Refining a minibinder against an ArsR/SmtB family transcription factor

Our target is a metalloregulator ArsR/SmtB family transcription factor from Actinomycetes.

Target sequence: MHILARLREGPCAVGDLAEAVGMEASACSHQLRLLRNLGLVTGERHGRSIVYALYDNHVAELLDQALFHVEHLRMGIRDSAAAPAAVAAD

Starting minibinder: PSSEDMETLVELAREFRRAESVEEKFEVLRRAIEFMGRLIEKYGMSESARRYYEFAREMLEKYRDELTSDVIRMLFQGILIYISLDLL

Nothing here is measured experimentally; the structures and outcomes are all computational predictions.

The first trial puts glutamine in place of Met59 and leucine in place of Ile72, on the binder's third and fourth helices. Neither original residue keeps contact with the target. The design ranks better and becomes the current lead. The new residues make no lasting contact either, so the interface does not explain the gain.

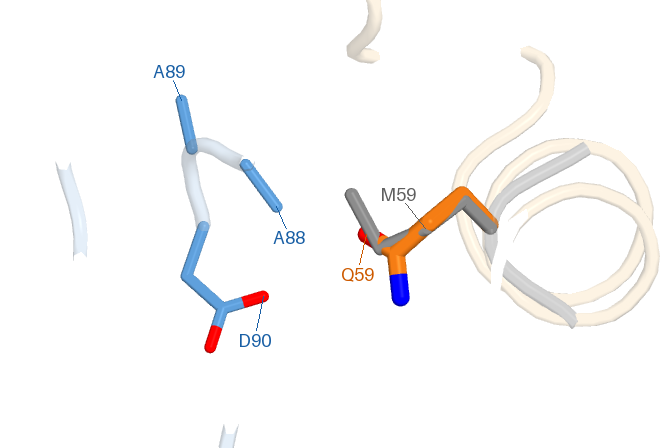
Glutamine in place of Met59, with the old binder overlaid on the new pose, the old side chain gray, the new one orange, and target Ala88, Ala89 and Asp90 blue. Dashes in these pictures mark polar contacts in a single prediction; the text counts only contacts that most of the models share.

Next we have isoleucine in place of Leu9, which lies on the binder's first helix against target Leu38. This replacement is expected to hurt, and leucine stays. Isoleucine still reaches Leu38, but it branches closer to the backbone, which may suit the helix or the local packing less well.

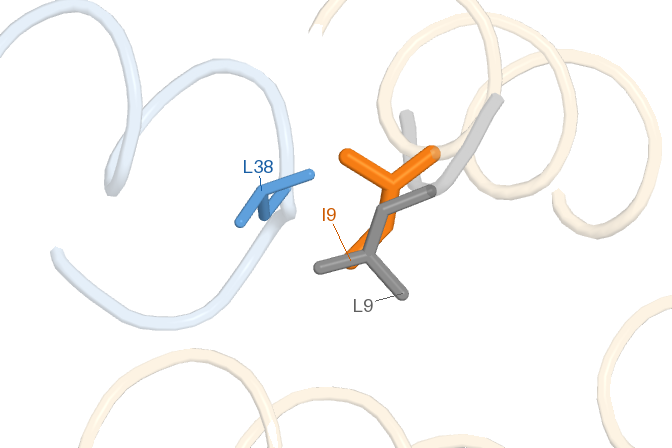
Isoleucine in place of Leu9, with target Leu38.

The third trial combines methionine in place of Arg51, on the third helix, with isoleucine in place of Gly78, on the fourth. The arginine has no regular partner, and the glycine only grazes target Leu62. The design ranks far worse and is dropped. Met51 meets target Val70, and Ile78 meets target Leu62 and Leu73, but binder Ile81, Leu85 and Leu88 lose their contacts with target Val59, Leu67 and Leu34, respectively. Bulk at position 78 may lever the helix out of place, though the two replacements cannot be separated.

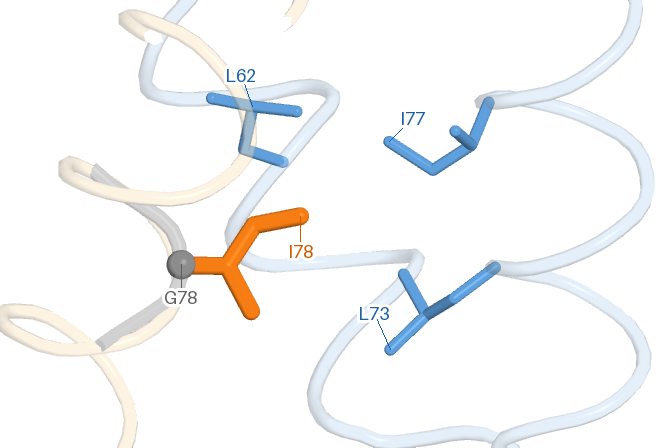
Isoleucine in place of Gly78, with the binders overlaid and target Leu62, Leu73 and Ile77 shown.

Now consider tyrosine in place of Leu9 and histidine in place of Leu85. Leu9 touches target Leu38, while Leu85, late in the fourth helix, sits among target His2, Leu63 and Leu67. By the model, this variant is far less likely to bind, and it is set aside. It cannot be placed reliably on the target, so we can only suspect that polar rings are poor substitutes at one or both hydrophobic sites.

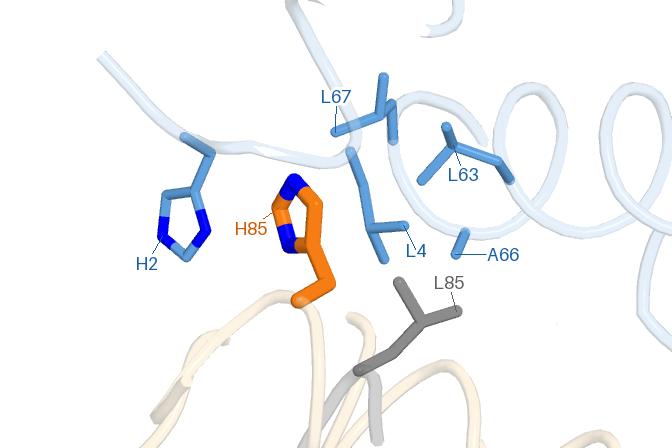
Histidine in place of Leu85, with target His2, Leu4, Leu63 and Leu67.

The fifth trial puts arginine in place of Met74, a fourth-helix residue that just brushes target Leu62. The replacement is predicted to stabilize the complex and joins the current lead. The arginine forms a salt bridge with target Glu61 and a hydrogen bond to target His58. It also lies against the target's own Arg74 and hydrogen-bonds to its backbone. The binder shifts, bringing its Tyr52 and Phe55 onto target Met75 and its Val71 onto target Ile77. A long, positive side chain probably suits this polar patch better than methionine does.

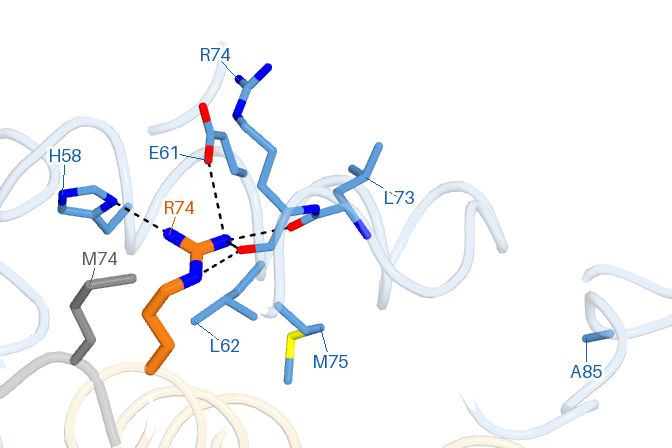
Arginine in place of Met74, with target His58, Glu61, Leu62 and Arg74.

We move to aspartate in place of Val71, on the fourth helix, where valine contacts target Gly76 and Ile77. The ranking is about the same, and valine stays. Aspartate still touches Ile77, and binder Glu66 gains a backbone hydrogen bond with target Arg78. The position seems able to accept a charge without profiting from it.

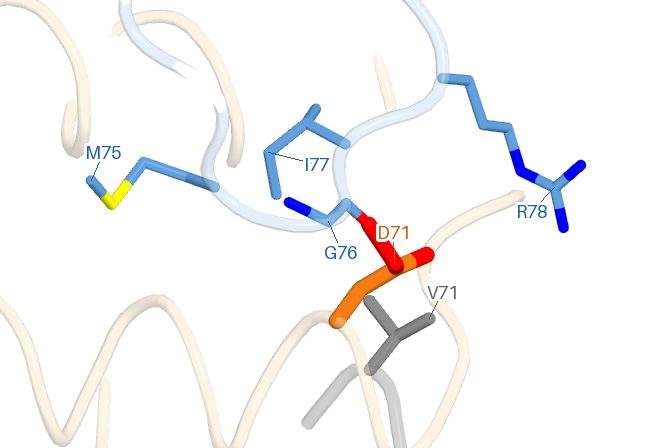
Aspartate in place of Val71, with target Gly76, Ile77 and Arg78.

The seventh trial pairs histidine in place of Phe55, on the third helix, with valine in place of Arg73, on the fourth. The old residues rest against target Met75 and His58, respectively. The pair is expected neither to help nor to hurt, and is not kept. His55 only skims Met75, and Val73 has no lasting partner, suggesting that neither original contact is essential.

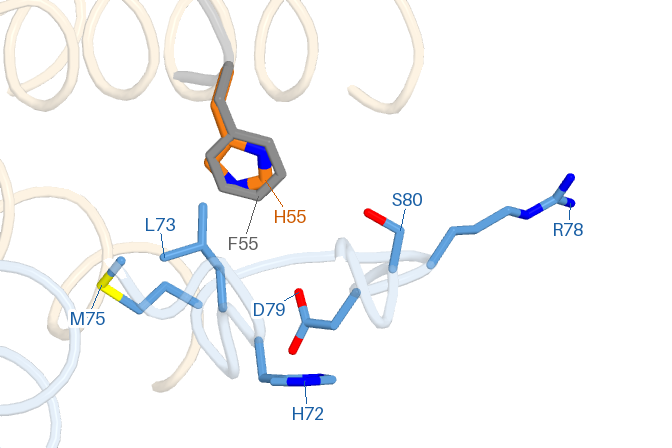
Histidine in place of Phe55, with target Leu73, Met75 and Arg78.

Then comes valine in place of both Arg51, which has no regular target contact, and Phe55, which touches target Met75. This design ranks about level with the current lead, which stands. The pose moves, with Val51 meeting target Val70 and Val55 meeting target Arg74 and Ile77. Binder Tyr82 gains target Leu73, while binder Tyr52 and Val71 lose target Met75 and Ile77. The gains and losses may simply cancel.

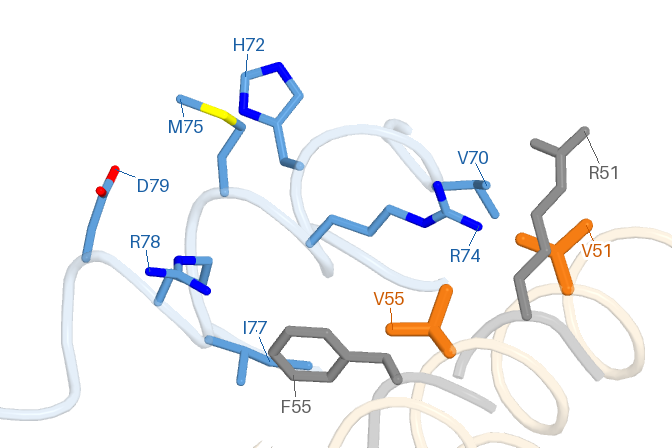
Valine in place of Phe55 and Arg51, with target Val70, Arg74, Met75 and Ile77.

The ninth trial puts tyrosine in place of Phe55 and leucine in place of Gln77. Phe55 leans on target Met75, and Gln77, on the fourth helix, makes only glancing contact with target Leu40, Asp56, His58, Val59 and Leu62. The model finds this design more likely to bind, and both replacements are carried forward. Binder Leu77 settles against His58, Val59 and Leu62, and Tyr55 lies on target Ile77, although binder Tyr52 and Ile81 lose target Met75 and Leu40. Leucine plausibly fills a largely hydrophobic patch better than a polar amide, but the credit belongs to the pair.

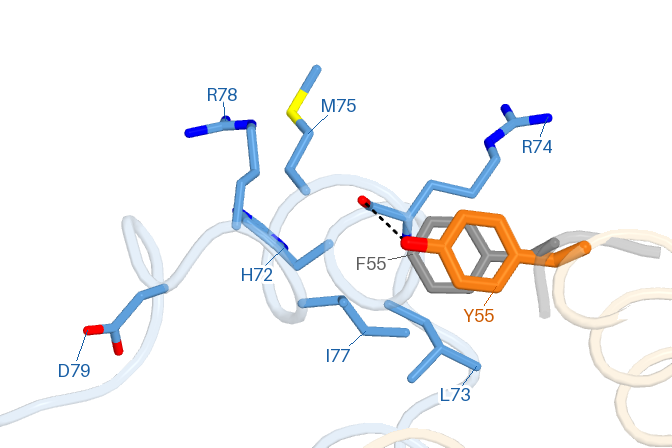
Tyrosine in place of Phe55, with target Met75, Ile77 and Arg78.

Next are arginine in place of Lys62, on the third helix, and glutamate in place of Asp70, on the fourth. Neither old residue holds on to the target. The ranking hardly moves, and the current lead stays. Both replacements preserve charge and remain without partners, which may explain the result, although the salt bridge from binder Arg74 to target Glu61 disappears.

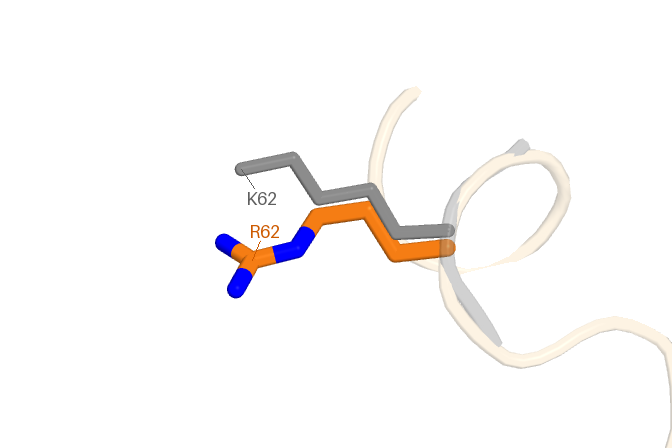
Arginine in place of Lys62, with the binders overlaid and no target residue near enough to draw.

The eleventh trial has valine in place of both Arg17 and Leu80. From the first helix, Arg17 hydrogen-bonds to the backbone of target Asn37; from the fourth, Leu80 touches target Leu38 and Leu40. The pair is predicted to destabilize the complex and is discarded. Val80 keeps both leucine contacts, while Val17 loses touch with the target. The missing hydrogen bond is a possible cause, as is valine's weaker preference for helices.

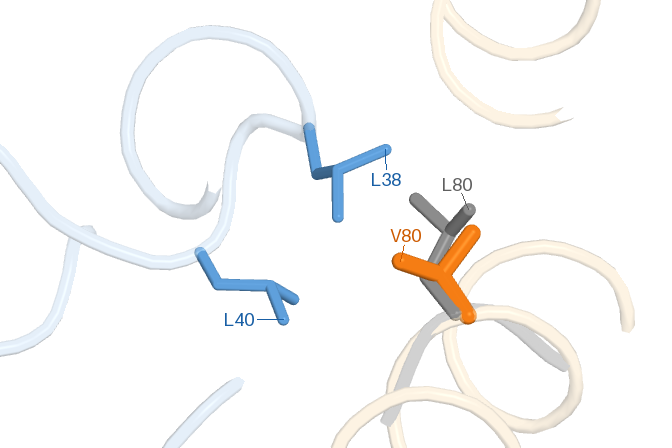
Valine in place of Leu80, with target Leu38 and Leu40.

Now take phenylalanine in place of Tyr55, which contacts target Ile77, and glutamate in place of binder Arg74, the salt-bridge partner of target Glu61. This ranks far worse, leaving the current lead unchanged. Phe55 meets target Arg78, and Glu74 touches target His58 with no salt bridge. Putting a negative charge near Glu61 is a likely problem, though the change at 55 may contribute.

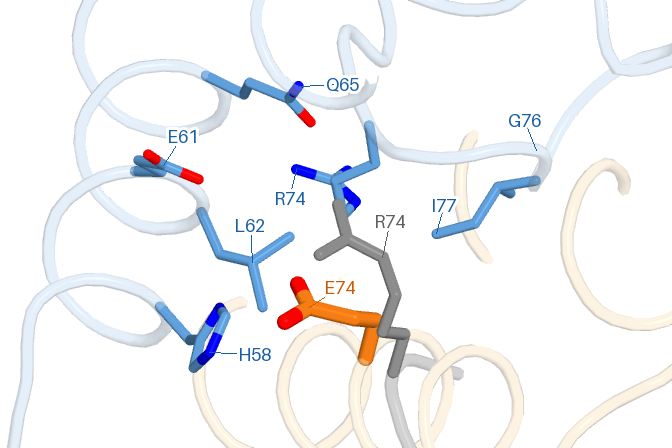
Glutamate in place of binder Arg74, with target His58, Glu61, Leu62 and Gln65.

The thirteenth trial puts aspartate in place of Val71, now only just reaching target Ile77, and alanine in place of Leu80, which lies against target Leu38 and Leu40. By the model, binding is about as likely as before, and neither is kept. Ala80 retains only Leu40, but salt bridges appear from Asp71 to target Arg78 and from binder Arg73 to target Asp56. These may offset the lost packing, or position 80 may not need much bulk.

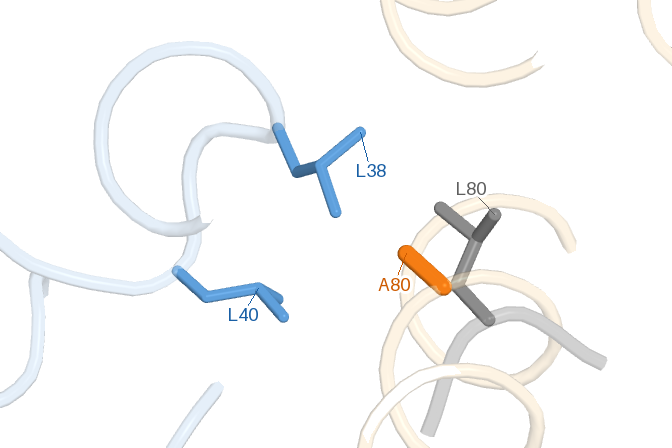
Alanine in place of Leu80, with target Leu38 and Leu40.

Farther along the fourth helix, we have phenylalanine in place of Tyr82 and alanine in place of Leu85. The tyrosine touches target Ala66, and the leucine nestles among target His2, Leu4, Leu63 and Leu67. These replacements are expected to hurt greatly and are dropped. Phe82 keeps Ala66 and adds target Gln65, but Ala85 reaches only target Met1. The binder shifts, losing its Arg74 salt bridge and the backbone hydrogen bond between its Ser84 and target His2. Alanine is probably too small to anchor this end, although the lost tyrosine hydroxyl could also matter.

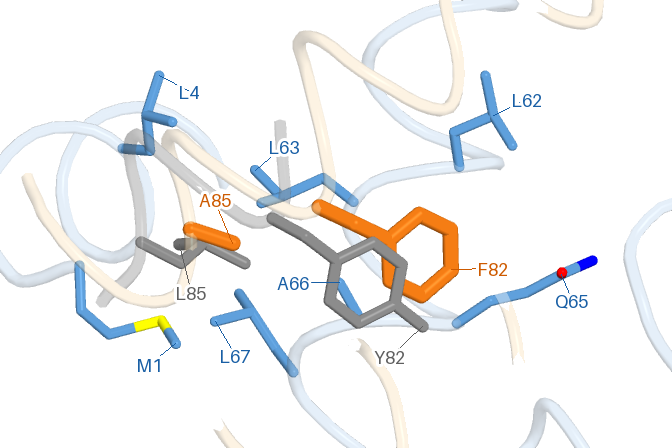
Alanine in place of Leu85 and phenylalanine in place of Tyr82, with target Met1, Leu4, Leu63, Ala66 and Leu67.

The fifteenth trial uses lysine in place of Leu9, the neighbor of target Leu38, and alanine in place of Tyr52, a third-helix residue now without a regular partner. The variant ranks far worse and is not kept. No dependable arrangement of the complex emerges. A charge beside Leu38 may be costly, or removing the tyrosine ring may disturb the binder's own fold.

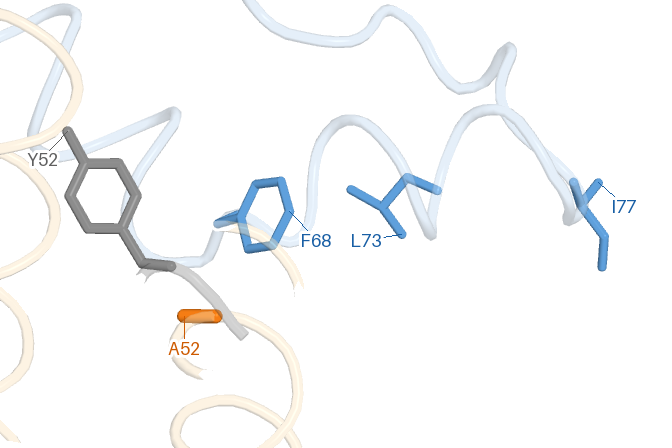
Alanine in place of Tyr52, with target Phe68, Leu73 and Ile77.

Aspartate in place of Val71 now returns alone, where valine lightly touches target Ile77. Predicted stability is essentially unchanged, and valine remains. This time aspartate finds no lasting partner, which fits a position at the fringe of the interface.

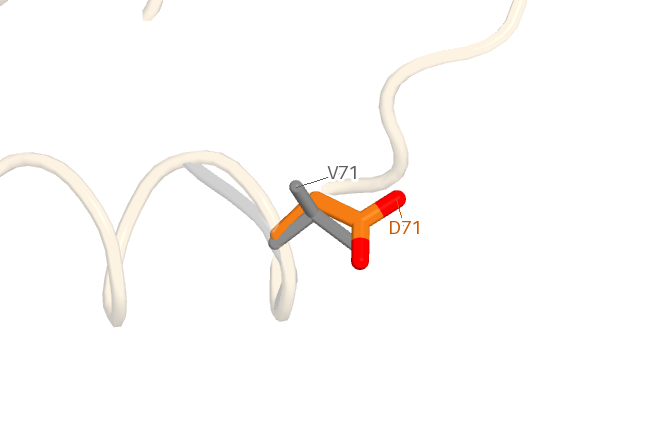
Aspartate in place of Val71, with the binders overlaid and no target residue within drawing range.

The seventeenth trial puts methionine in place of binder Arg74, which pairs with target Glu61, and histidine in place of Tyr82, which rests on target Ala66. The model judges this design less likely to bind, so the current lead holds. Met74 lies against target His58 and Leu62, and His82 still meets Ala66. Losing the positive charge is a plausible cause, in line with the fifth trial, but histidine may share the cost.

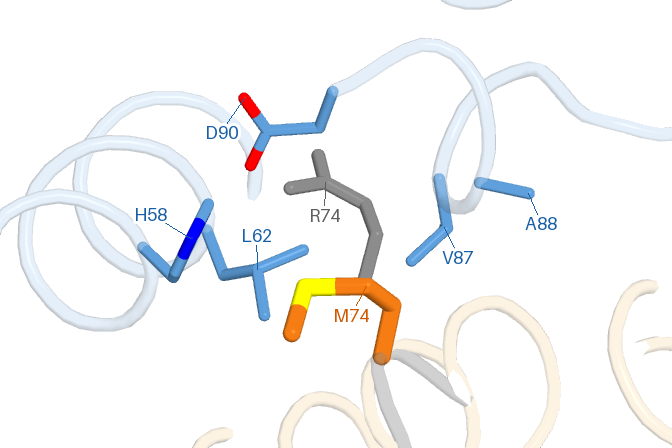
Methionine in place of binder Arg74, with the binders overlaid and target His58 and Leu62 shown.

The eighteenth trial combines serine in place of Arg51, which has no consistent contact, with aspartate in place of Val71, which grazes target Ile77. It ranks about the same and is not adopted. Ser51 touches target Pro84 and Asp71 touches Ile77, contacts that appear to add little.

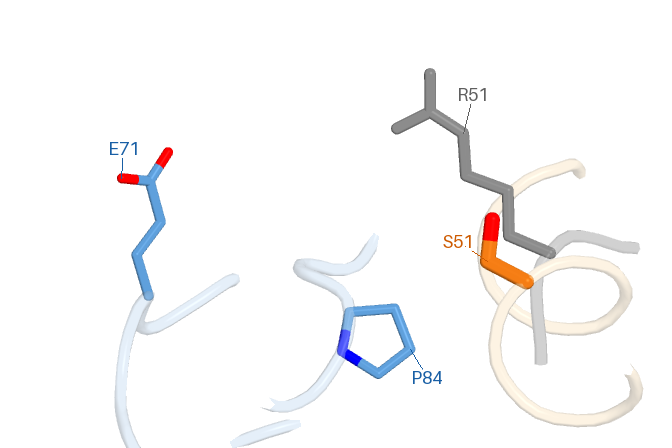
Serine in place of Arg51, with target Glu71 and Pro84.

The best design overall is therefore the one from the ninth trial, carrying Tyr55, Gln59, Leu72, Arg74 and Leu77. It ranks far better than the start, and its interface is predicted with confidence.

Final minibinder: PSSEDMETLVELAREFRRAESVEEKFEVLRRAIEFMGRLIEKYGMSESARRYYEYAREQLEKYRDELTSDVLRRLFLGILIYISLDLL

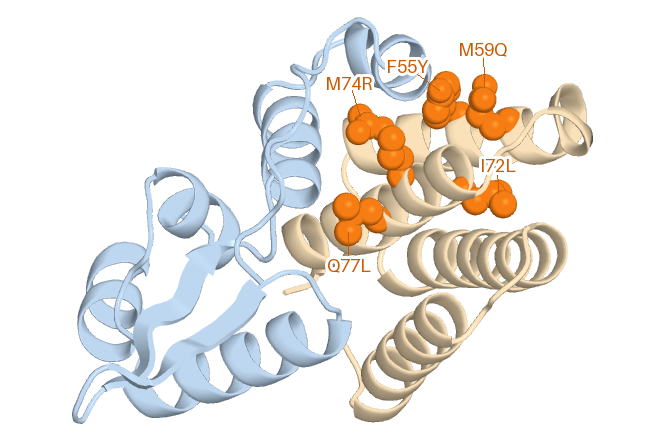
The whole final complex, with the target pale blue, the binder pale orange and the side chains that differ from the start as orange spheres.

So what does this target want from a binder? The predictions favor a hydrophobic face on the fourth helix, with binder Leu77 and Ile81 over target Val59 and Leu62, Tyr82 on target Ala66, and Leu85 among target His2, Leu4, Leu63 and Leu67. Beside that face, they favor arginine at binder position 74, opposite target Glu61, the only gain traced to a single replacement. On the first helix, they favor leucine at 9 against target Leu38 and, less certainly, arginine at 17 reaching the backbone of target Asn37.

Binder positions 55 and 71 appear more tolerant. The predictions argue against even isoleucine at 9 and, on the evidence of paired replacements, against tyrosine or lysine there, a negative charge at 74, bulk at 78, and a small or polar residue at 85. They favor keeping the central hydrophobic contacts seated over collecting new contacts around the edge.